# Reading minibinder mutations against ribonuclease P protein component

Target, ribonuclease P protein component: MSNTVPTTPNARFTKEQRLLTPTAFREVFDAPERKLHQSHLMAFVRTNTHEQPRVGMAITKRKVPTAVTRNLIKRQIREQFRVKAFSLENKDVVFIIKNSVKGLSNKELKTEINNIFKKIEKK

Starting minibinder: NEEEDLRRLEALLAGLSEEQLAEFLSVRGEFAEDFDTDDLIYAMISFVENGGSAEDFRRFAERILAQ

A model of the two together, with the target as the first chain:
């Protein structure tokens, strides 16, 4: 059903709407205002001039070998971003997998993503 | 949307010389074992749109892998 009504679930976060371009990605890497760490993930954060928050993800097969897990991480970041977008102001956020996620439960992964977004959200 | 993204990709690729296109596709193939195909295609589109070279695309991929 959701794929037949793109405006509903897809008010949804699509690449064009809120995903950082790779060139903008590079700017956040080169000059982050904040680096927010969790045990396995981290995020670089920088204020943008685009009047909306944007998110990027650096997820490699080397750090996350299974496609199921890579897709779970991407989906969870996008879903939490979508739900919290109003409170993220004009921030560009790049998620990085800094340590292997082997043995990390889905709940722990979701918690790390949530903790990063909470540190960005306005009060 | 997907349809707009596909049209955009096709138009961008059509504007490249045969040599430029081959260079970009070579980089995509080089990193196929390290990144999902959709991620590589999206990055390729971004570099082409912004006047970036295939070498710029390669350096981006290498930098992510160095993390």
């Amino acid at each position: 059903m959701s794929n037949t009504v793109p405006t509903t679930p897809n008010a949804r976060f699509t690449k064009e709407q809120r995903l950082l371009t790779p060139t903008a990605f590079r700017e956040v890497f080169d000059a982050p205002e904040r680096k927010l760490h969790q045990s396995h993930l981290m995020a670089f954060v920088r204020t943008n001039t685009h009047e909306q928050p944007r998110v990027g993800m650096a997820i490699t097969k080397r750090k996350v070998p299974t496609a199921v897990t890579r897709n779970l991480i991407k989906r969870q970041i996008r879903e939490q971003f979508r739900v919290k977008a109003f409170s993220l102001e004009n921030k560009d956020v790049v998620f990085i997998i800094k340590n292997s996620v082997k043995g990390l439960s889905n709940k722990e992964l979701k918690t790390e993503i949530n903790n990063i977004f909470k540190k960005i959200e306005k009060k | 949307n997907e349809e707009e993204d596909l049209r955009r990709l096709e138009a961008l690729l059509a504007g490249l010389s045969e040599e430029q296109l081959a260079e970009f596709l070579s980089v995509r193939g080089e990193f196929a074992e390290d990144f999902d195909t959709d991620d590589l295609i999206y990055a390729m589109i971004s570099f082409v749109e912004n006047g970036g070279s295939a070498e710029d695309f390669r350096r981006f991929a290498e930098r992510i892998l160095a993390q």

Every structure and binding outcome here comes from computation rather than experiment.

## Mutant 1

Does p.Ile64Met enhance affinity over the starting design, our first baseline?

Prediction: No, modelled affinity is comparable. In binder helix 4, Ile64 rests against target Ala58. The longer methionine also reaches target Phe25 and Phe29, but the binder shifts and its Phe60 leaves target Pro22. These changes may cancel out, and Ile64 stays.

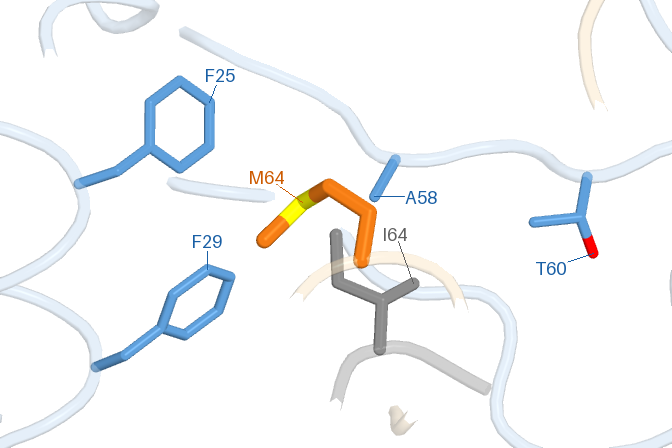
p.Ile64Met beside target Phe25, Phe29 and Ala58, with the old side chain gray, the new one orange and target residues blue. Throughout, dashed lines are the polar contacts of just the one model drawn; some don't hold up in repeat predictions, and the text doesn't count them.

## Mutant 2

How does p.Leu65Trp affect the thermodynamic favourability of binding?

Prediction: It goes down. Leu65, in binder helix 4, lies against target Thr60. Tryptophan instead leans on target Arg62 and forms a backbone hydrogen bond with it. The binder moves and its Asp34 loses a salt bridge to that arginine, suggesting that the large ring is costly to accommodate.

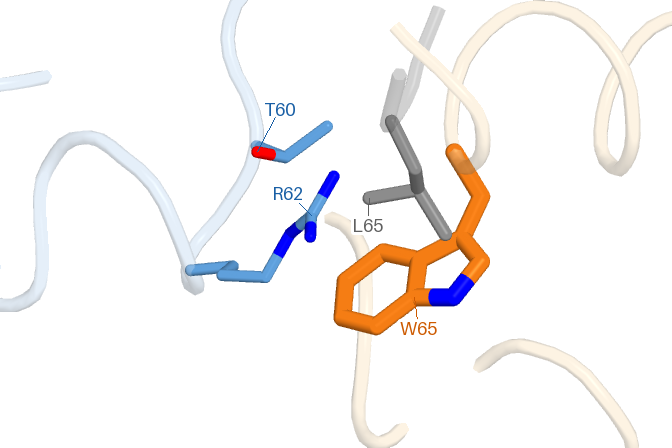
p.Leu65Trp with target Thr60 and Arg62.

## Mutant 3

Following p.Leu65Tyr, how does the binder compare with the baseline?

Prediction: It is expected to bind far worse. The mutant cannot be placed reliably on the target, so contacts offer no explanation. Together with tryptophan, tyrosine suggests that aromatic bulk fits poorly beside target Thr60. The binder keeps Leu65.

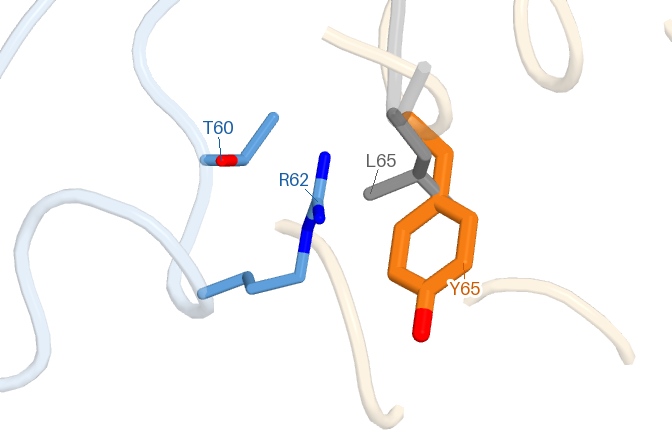
p.Leu65Tyr with target Thr60 and Arg62.

## Mutant 4

Would p.Ser46Gln/p.Phe47Tyr help or hurt the interaction?

Prediction: Hurt. Both original residues, in binder helix 3, touch target Pro22. Tyr47 preserves its contact, whereas Gln46 finds no lasting partner. A small residue may fit better at 46, although neither mutation is tested alone.

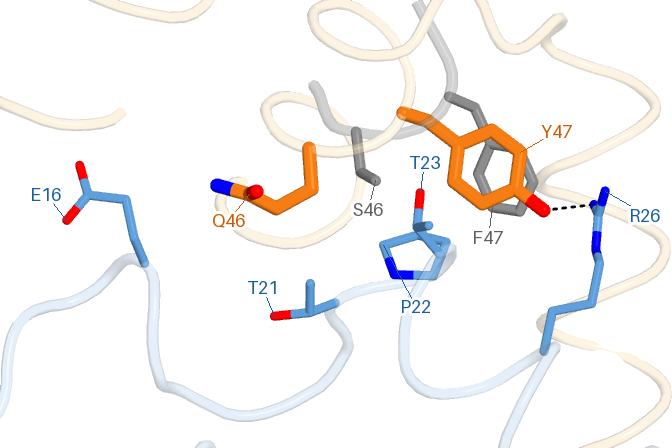
p.Ser46Gln/p.Phe47Tyr near target Thr21, Pro22, Thr23 and Arg26.

## Mutant 5

Does p.Asp34Thr do anything to binding at all?

Prediction: Yes, it weakens computed binding. Asp34, in binder helix 2, makes a backbone-to-backbone hydrogen bond with target Lys61 and a salt bridge with target Arg62. Threonine keeps the hydrogen bond and touches target Thr60, which binder Leu65 releases. The missing negative charge probably matters, and the baseline stands.

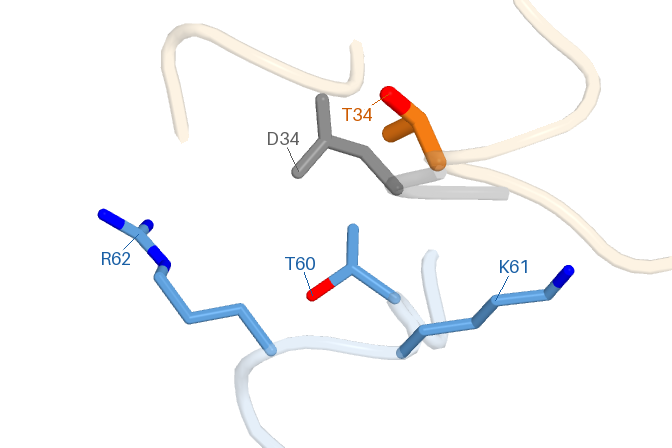
p.Asp34Thr with target Thr60, Lys61 and Arg62.

## Mutant 6

Would p.Tyr42Phe/p.Ala43Phe hurt the binder's grip?

Prediction: No, the modelled grip improves greatly, and this becomes the baseline. In binder helix 3, Tyr42 lies against target Lys15 and Leu19, while Ala43 only grazes target Pro22. After the mutations, Phe42 covers target Thr21, Pro22 and Phe25, and Phe43 also meets that phenylalanine.

As the binder resettles, its Ile45 reaches target Pro22, its Phe47 moves to target Arg26, and its Asn50 hydrogen-bonds to target Thr23. A nonpolar cluster around target Phe25 plausibly drives the gain, though the credit cannot be divided between the mutations.

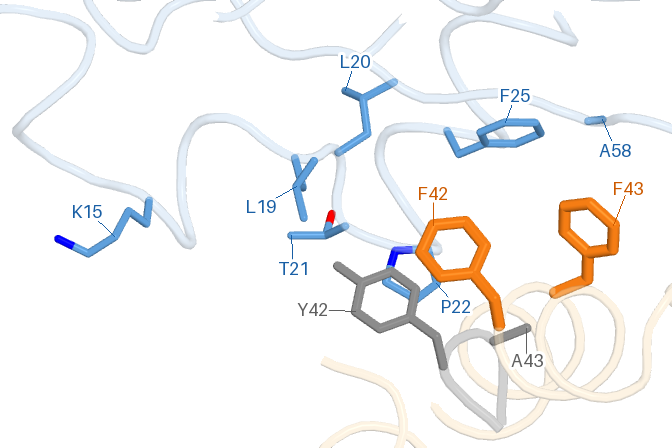
p.Tyr42Phe/p.Ala43Phe with target Lys15, Leu19, Thr21, Pro22 and Phe25.

## Mutant 7

Does p.Arg63Thr show enhanced affinity over the new baseline?

Prediction: No, computed affinity is sharply diminished. Arg63, in binder helix 4, lies along target Phe29 and pairs with target Asp30. Short, uncharged threonine merely brushes target Arg26 and Phe29. The binder shifts and its Phe42 leaves target Thr21, Pro22 and Phe25, so arginine may help anchor the whole arrangement.

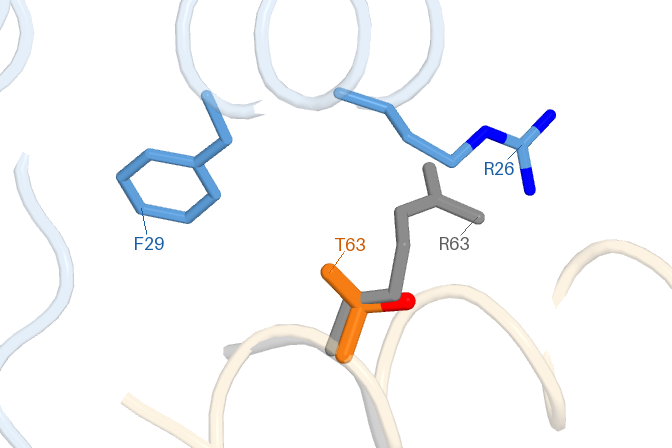
p.Arg63Thr near target Arg26 and Phe29, with the old binder overlaid on the new pose.

## Mutant 8

What happens to the favourability of binding with p.Arg63Tyr/p.Leu65Ala?

Prediction: It falls steeply. Tyr63 still touches target Phe29 but offers target Asp30 a hydrogen bond in place of a salt bridge. Ala65 scarcely reaches target Thr60 and Arg62, both of which leucine contacts. In the shifted complex, binder Asp34 also loses target Arg62. Lost charge pairing and thinner packing may both contribute.

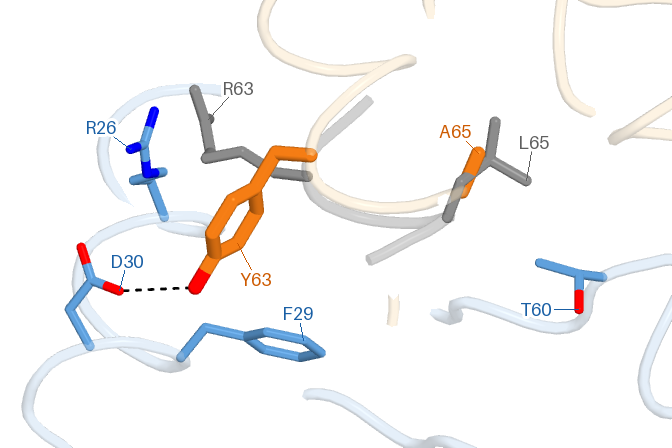
p.Arg63Tyr/p.Leu65Ala near target Phe29, Asp30 and Thr60, with the old binder overlaid on the new pose.

## Mutant 9

After p.Arg63Tyr/p.Ile64Leu, how does binding compare with the baseline?

Prediction: It is expected to be worse. Tyr63 again trades the salt bridge to target Asp30 for a hydrogen bond. Leu64 keeps target Phe29 but loses target Ala58, and binder Phe42 slips from its patch. Every replacement of Arg63 disturbs Phe42, supporting an anchoring role for the arginine.

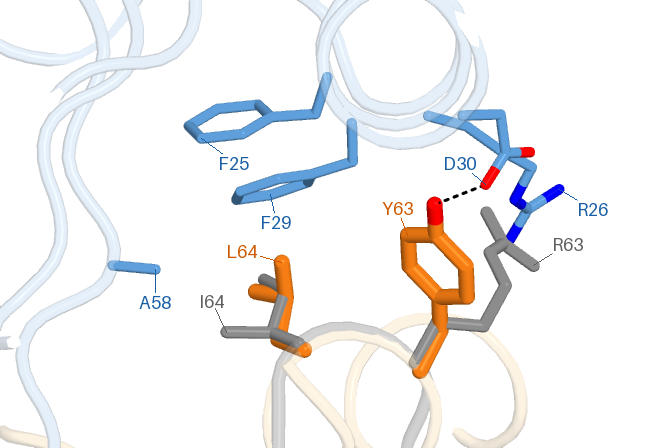
p.Arg63Tyr/p.Ile64Leu near target Phe29, Asp30 and Ala58, with the old binder overlaid on the new pose.

## Mutant 10

Would p.Phe43Ser/p.Phe60Asn help or hurt the interaction?

Prediction: Hurt, severely. Binder Phe43 meets target Phe25, while Phe60, in binder helix 4, spans target Phe25, Arg26 and Phe29. Ser43 has no stable partner, Asn60 only skims target Phe25, and binder Phe42 is displaced. Smaller polar residues presumably cannot shield this aromatic surface from water.

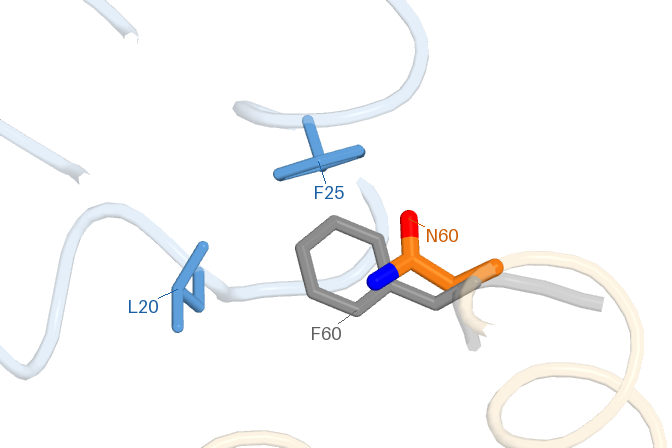
p.Phe60Asn near target Leu20 and Phe25, with the old binder overlaid on the new pose.

## Mutant 11

Does p.Glu33Ser/p.Ser46Asp make any difference to binding?

Prediction: Yes, modelled binding weakens. Position 33, in binder helix 2, hardly reaches target Lys61 with either residue. Asp46 keeps serine's contact with target Pro22 and adds hydrogen bonds to target Thr21 and Thr23. However, the binder shifts, separating its Phe42 from target Phe25 and its Ile45 from target Pro22. The new bonds apparently do not repay that loss.

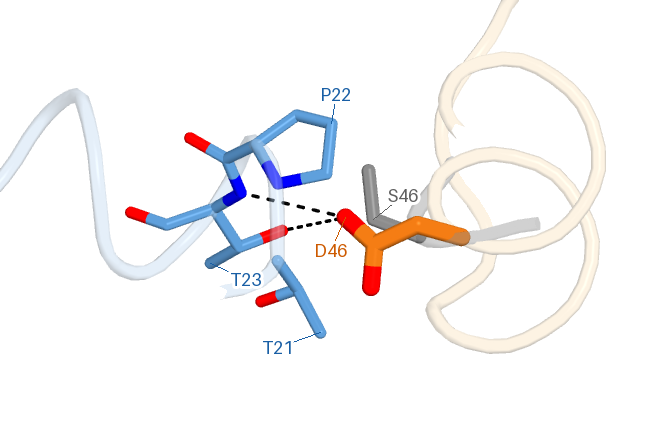
p.Ser46Asp near target Thr21, Pro22 and Thr23, with the old binder overlaid on the new pose.

## Mutant 12

Would p.Asp36Glu loosen the binder's grip?

Prediction: No, the computed grip improves, and Glu36 joins the baseline. From a binder loop, Asp36 forms salt bridges with target Arg70 and Lys74. Glutamate keeps both and also nestles against that arginine. Its extra methylene may give a more comfortable reach, even though binder Asp39 loses its bridge to target Lys74.

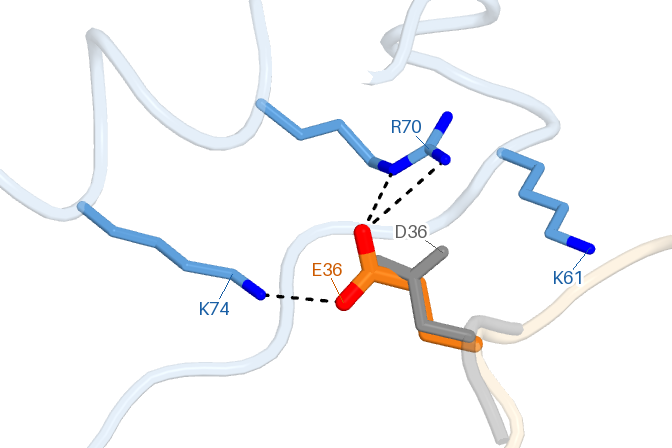
p.Asp36Glu with target Lys61, Arg70 and Lys74.

## Mutant 13

Does p.Phe43Leu/p.Ala54Pro enhance affinity over this baseline?

Prediction: No, expected affinity is diminished. Leu43 still touches target Phe25, and binder position 54 has no persistent contact either way. Binder Ile64 loses target Ala58. Proline might disturb helix 4, or leucine might pack less well than a ring, but the contacts do not settle which.

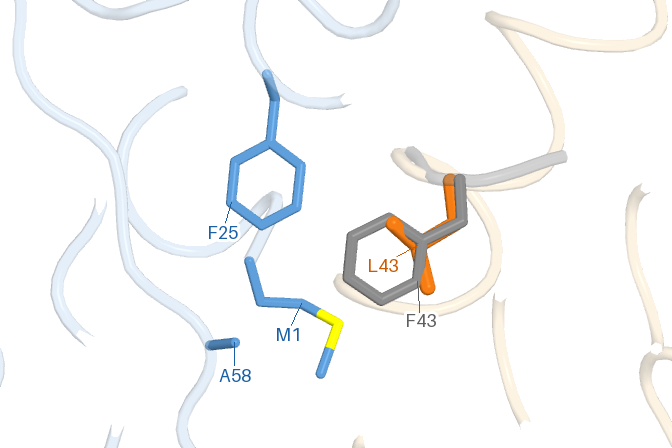
p.Phe43Leu with target Met1, Phe25 and Ala58.

## Mutant 14

How is the favourability of binding affected by p.Asp34Glu?

Prediction: It is essentially unaffected. Glutamate preserves both the backbone hydrogen bond to target Lys61 and the salt bridge to target Arg62. Set beside the threonine result, this suggests that charge matters more than length here. Asp34 stays.

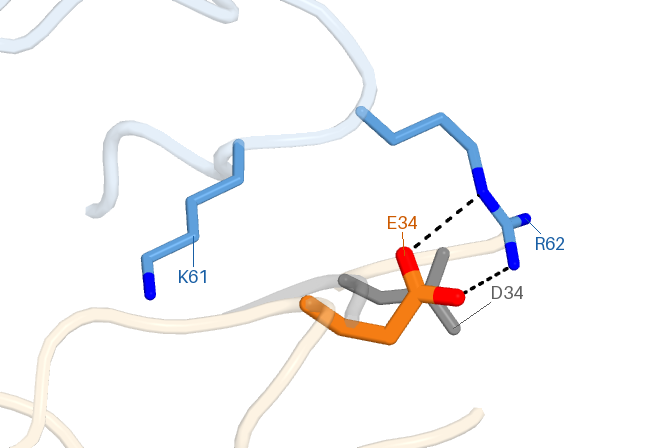
p.Asp34Glu with target Lys61 and Arg62.

## Mutant 15

Following p.Ile45Val/p.Phe47Ile, how does the binder compare with the baseline?

Prediction: It binds worse in the model. Both helix 3 positions keep their partners, target Pro22 for 45 and target Arg26 for 47. Binder Ser46 gains contact with that arginine, while binder Ile64 loses target Ala58. The smaller side chains may bury less surface, though the contacts give no clear cause.

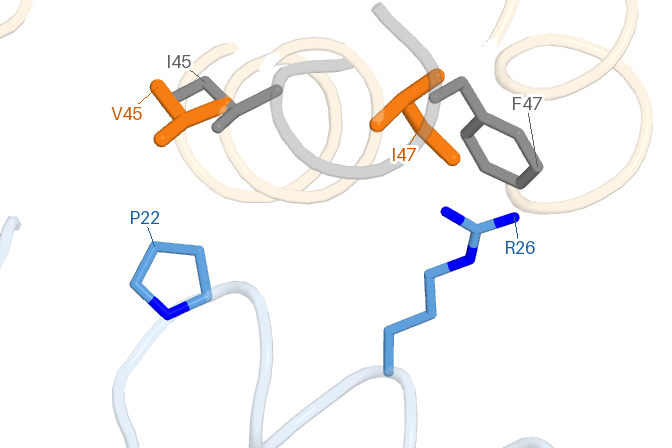
p.Ile45Val/p.Phe47Ile with target Pro22 and Arg26.

## Mutant 16

Would p.Ser46Asp on its own help or hurt?

Prediction: Hurt, by a wide margin. Aspartate stays against target Pro22 and hydrogen-bonds to the side chain and backbone of target Thr23. Yet the binder moves, pulling its Phe42 off target Thr21 and Phe25 and its Ile45 off target Pro22. Aspartate alone thus disrupts the packing, which probably explains mutant 11 too.

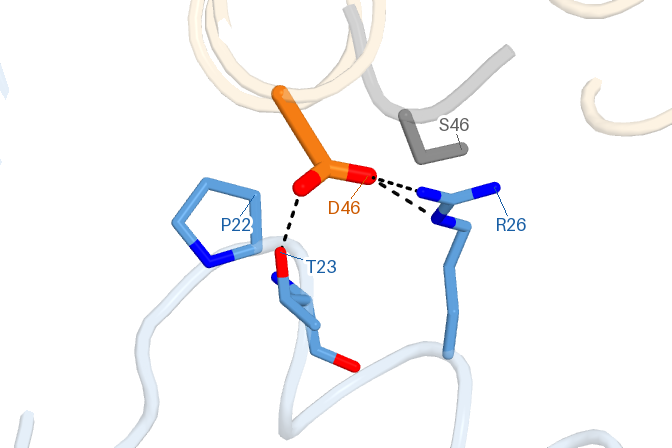
p.Ser46Asp with target Pro22, Thr23 and Arg26.

## Mutant 17

Does p.Glu33Arg/p.Gly52Asp do anything to binding?

Prediction: Yes, it strengthens computed binding, and both mutations are kept. Arg33, like glutamate, only grazes target Lys61. In a binder loop, Gly52 has no regular partner, whereas Asp52 forms a salt bridge with target Arg26. Binder Ser46 also hydrogen-bonds to that arginine, while binder Asn50 releases target Thr23. The network around target Arg26 is a plausible cause, but neither mutation is isolated.

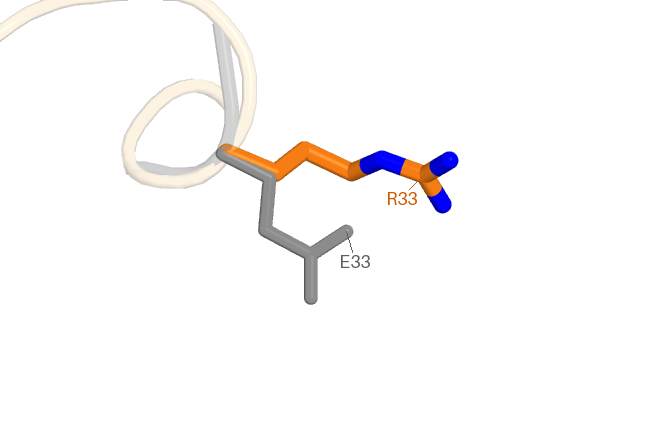
p.Glu33Arg, with no target residue near enough to draw.

## What this target wants

The best design carries p.Glu33Arg/p.Asp36Glu/p.Tyr42Phe/p.Ala43Phe/p.Gly52Asp. Its interface is modelled confidently, and it is predicted to bind far better than the start.

Final sequence: NEEEDLRRLEALLAGLSEEQLAEFLSVRGEFARDFETDDLIFFMISFVENGDSAEDFRRFAERILAQ

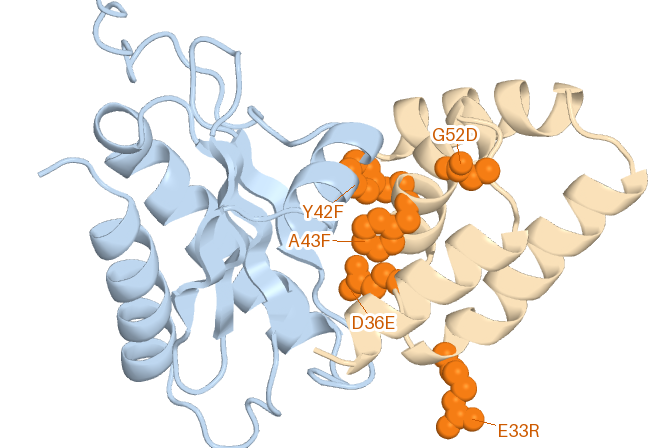
The final complex, with the target pale blue, the binder pale orange and the side chains that differ from the start as orange spheres.

The predictions favour a nonpolar centre over target Pro22, Phe25 and Phe29, built from binder phenylalanines at 42, 43 and 60 and supported by Ile45 and Phe47. Binder position 64 accepts isoleucine or methionine, and 65 prefers leucine beside target Thr60.

Around that centre, they favour complementary charges: either acid at binder position 34 for target Arg62, Glu36 for target Arg70 and Lys74, Arg63 for target Asp30, and probably Asp52 for target Arg26. Serine is the preferred residue at binder position 46.

They argue against large aromatics at binder position 65, aspartate at 46, removing the charge at 34 or 63, and replacing the central rings with small polar residues. An added hydrogen bond appears to be a poor trade when it pulls binder Phe42 away from target Phe25.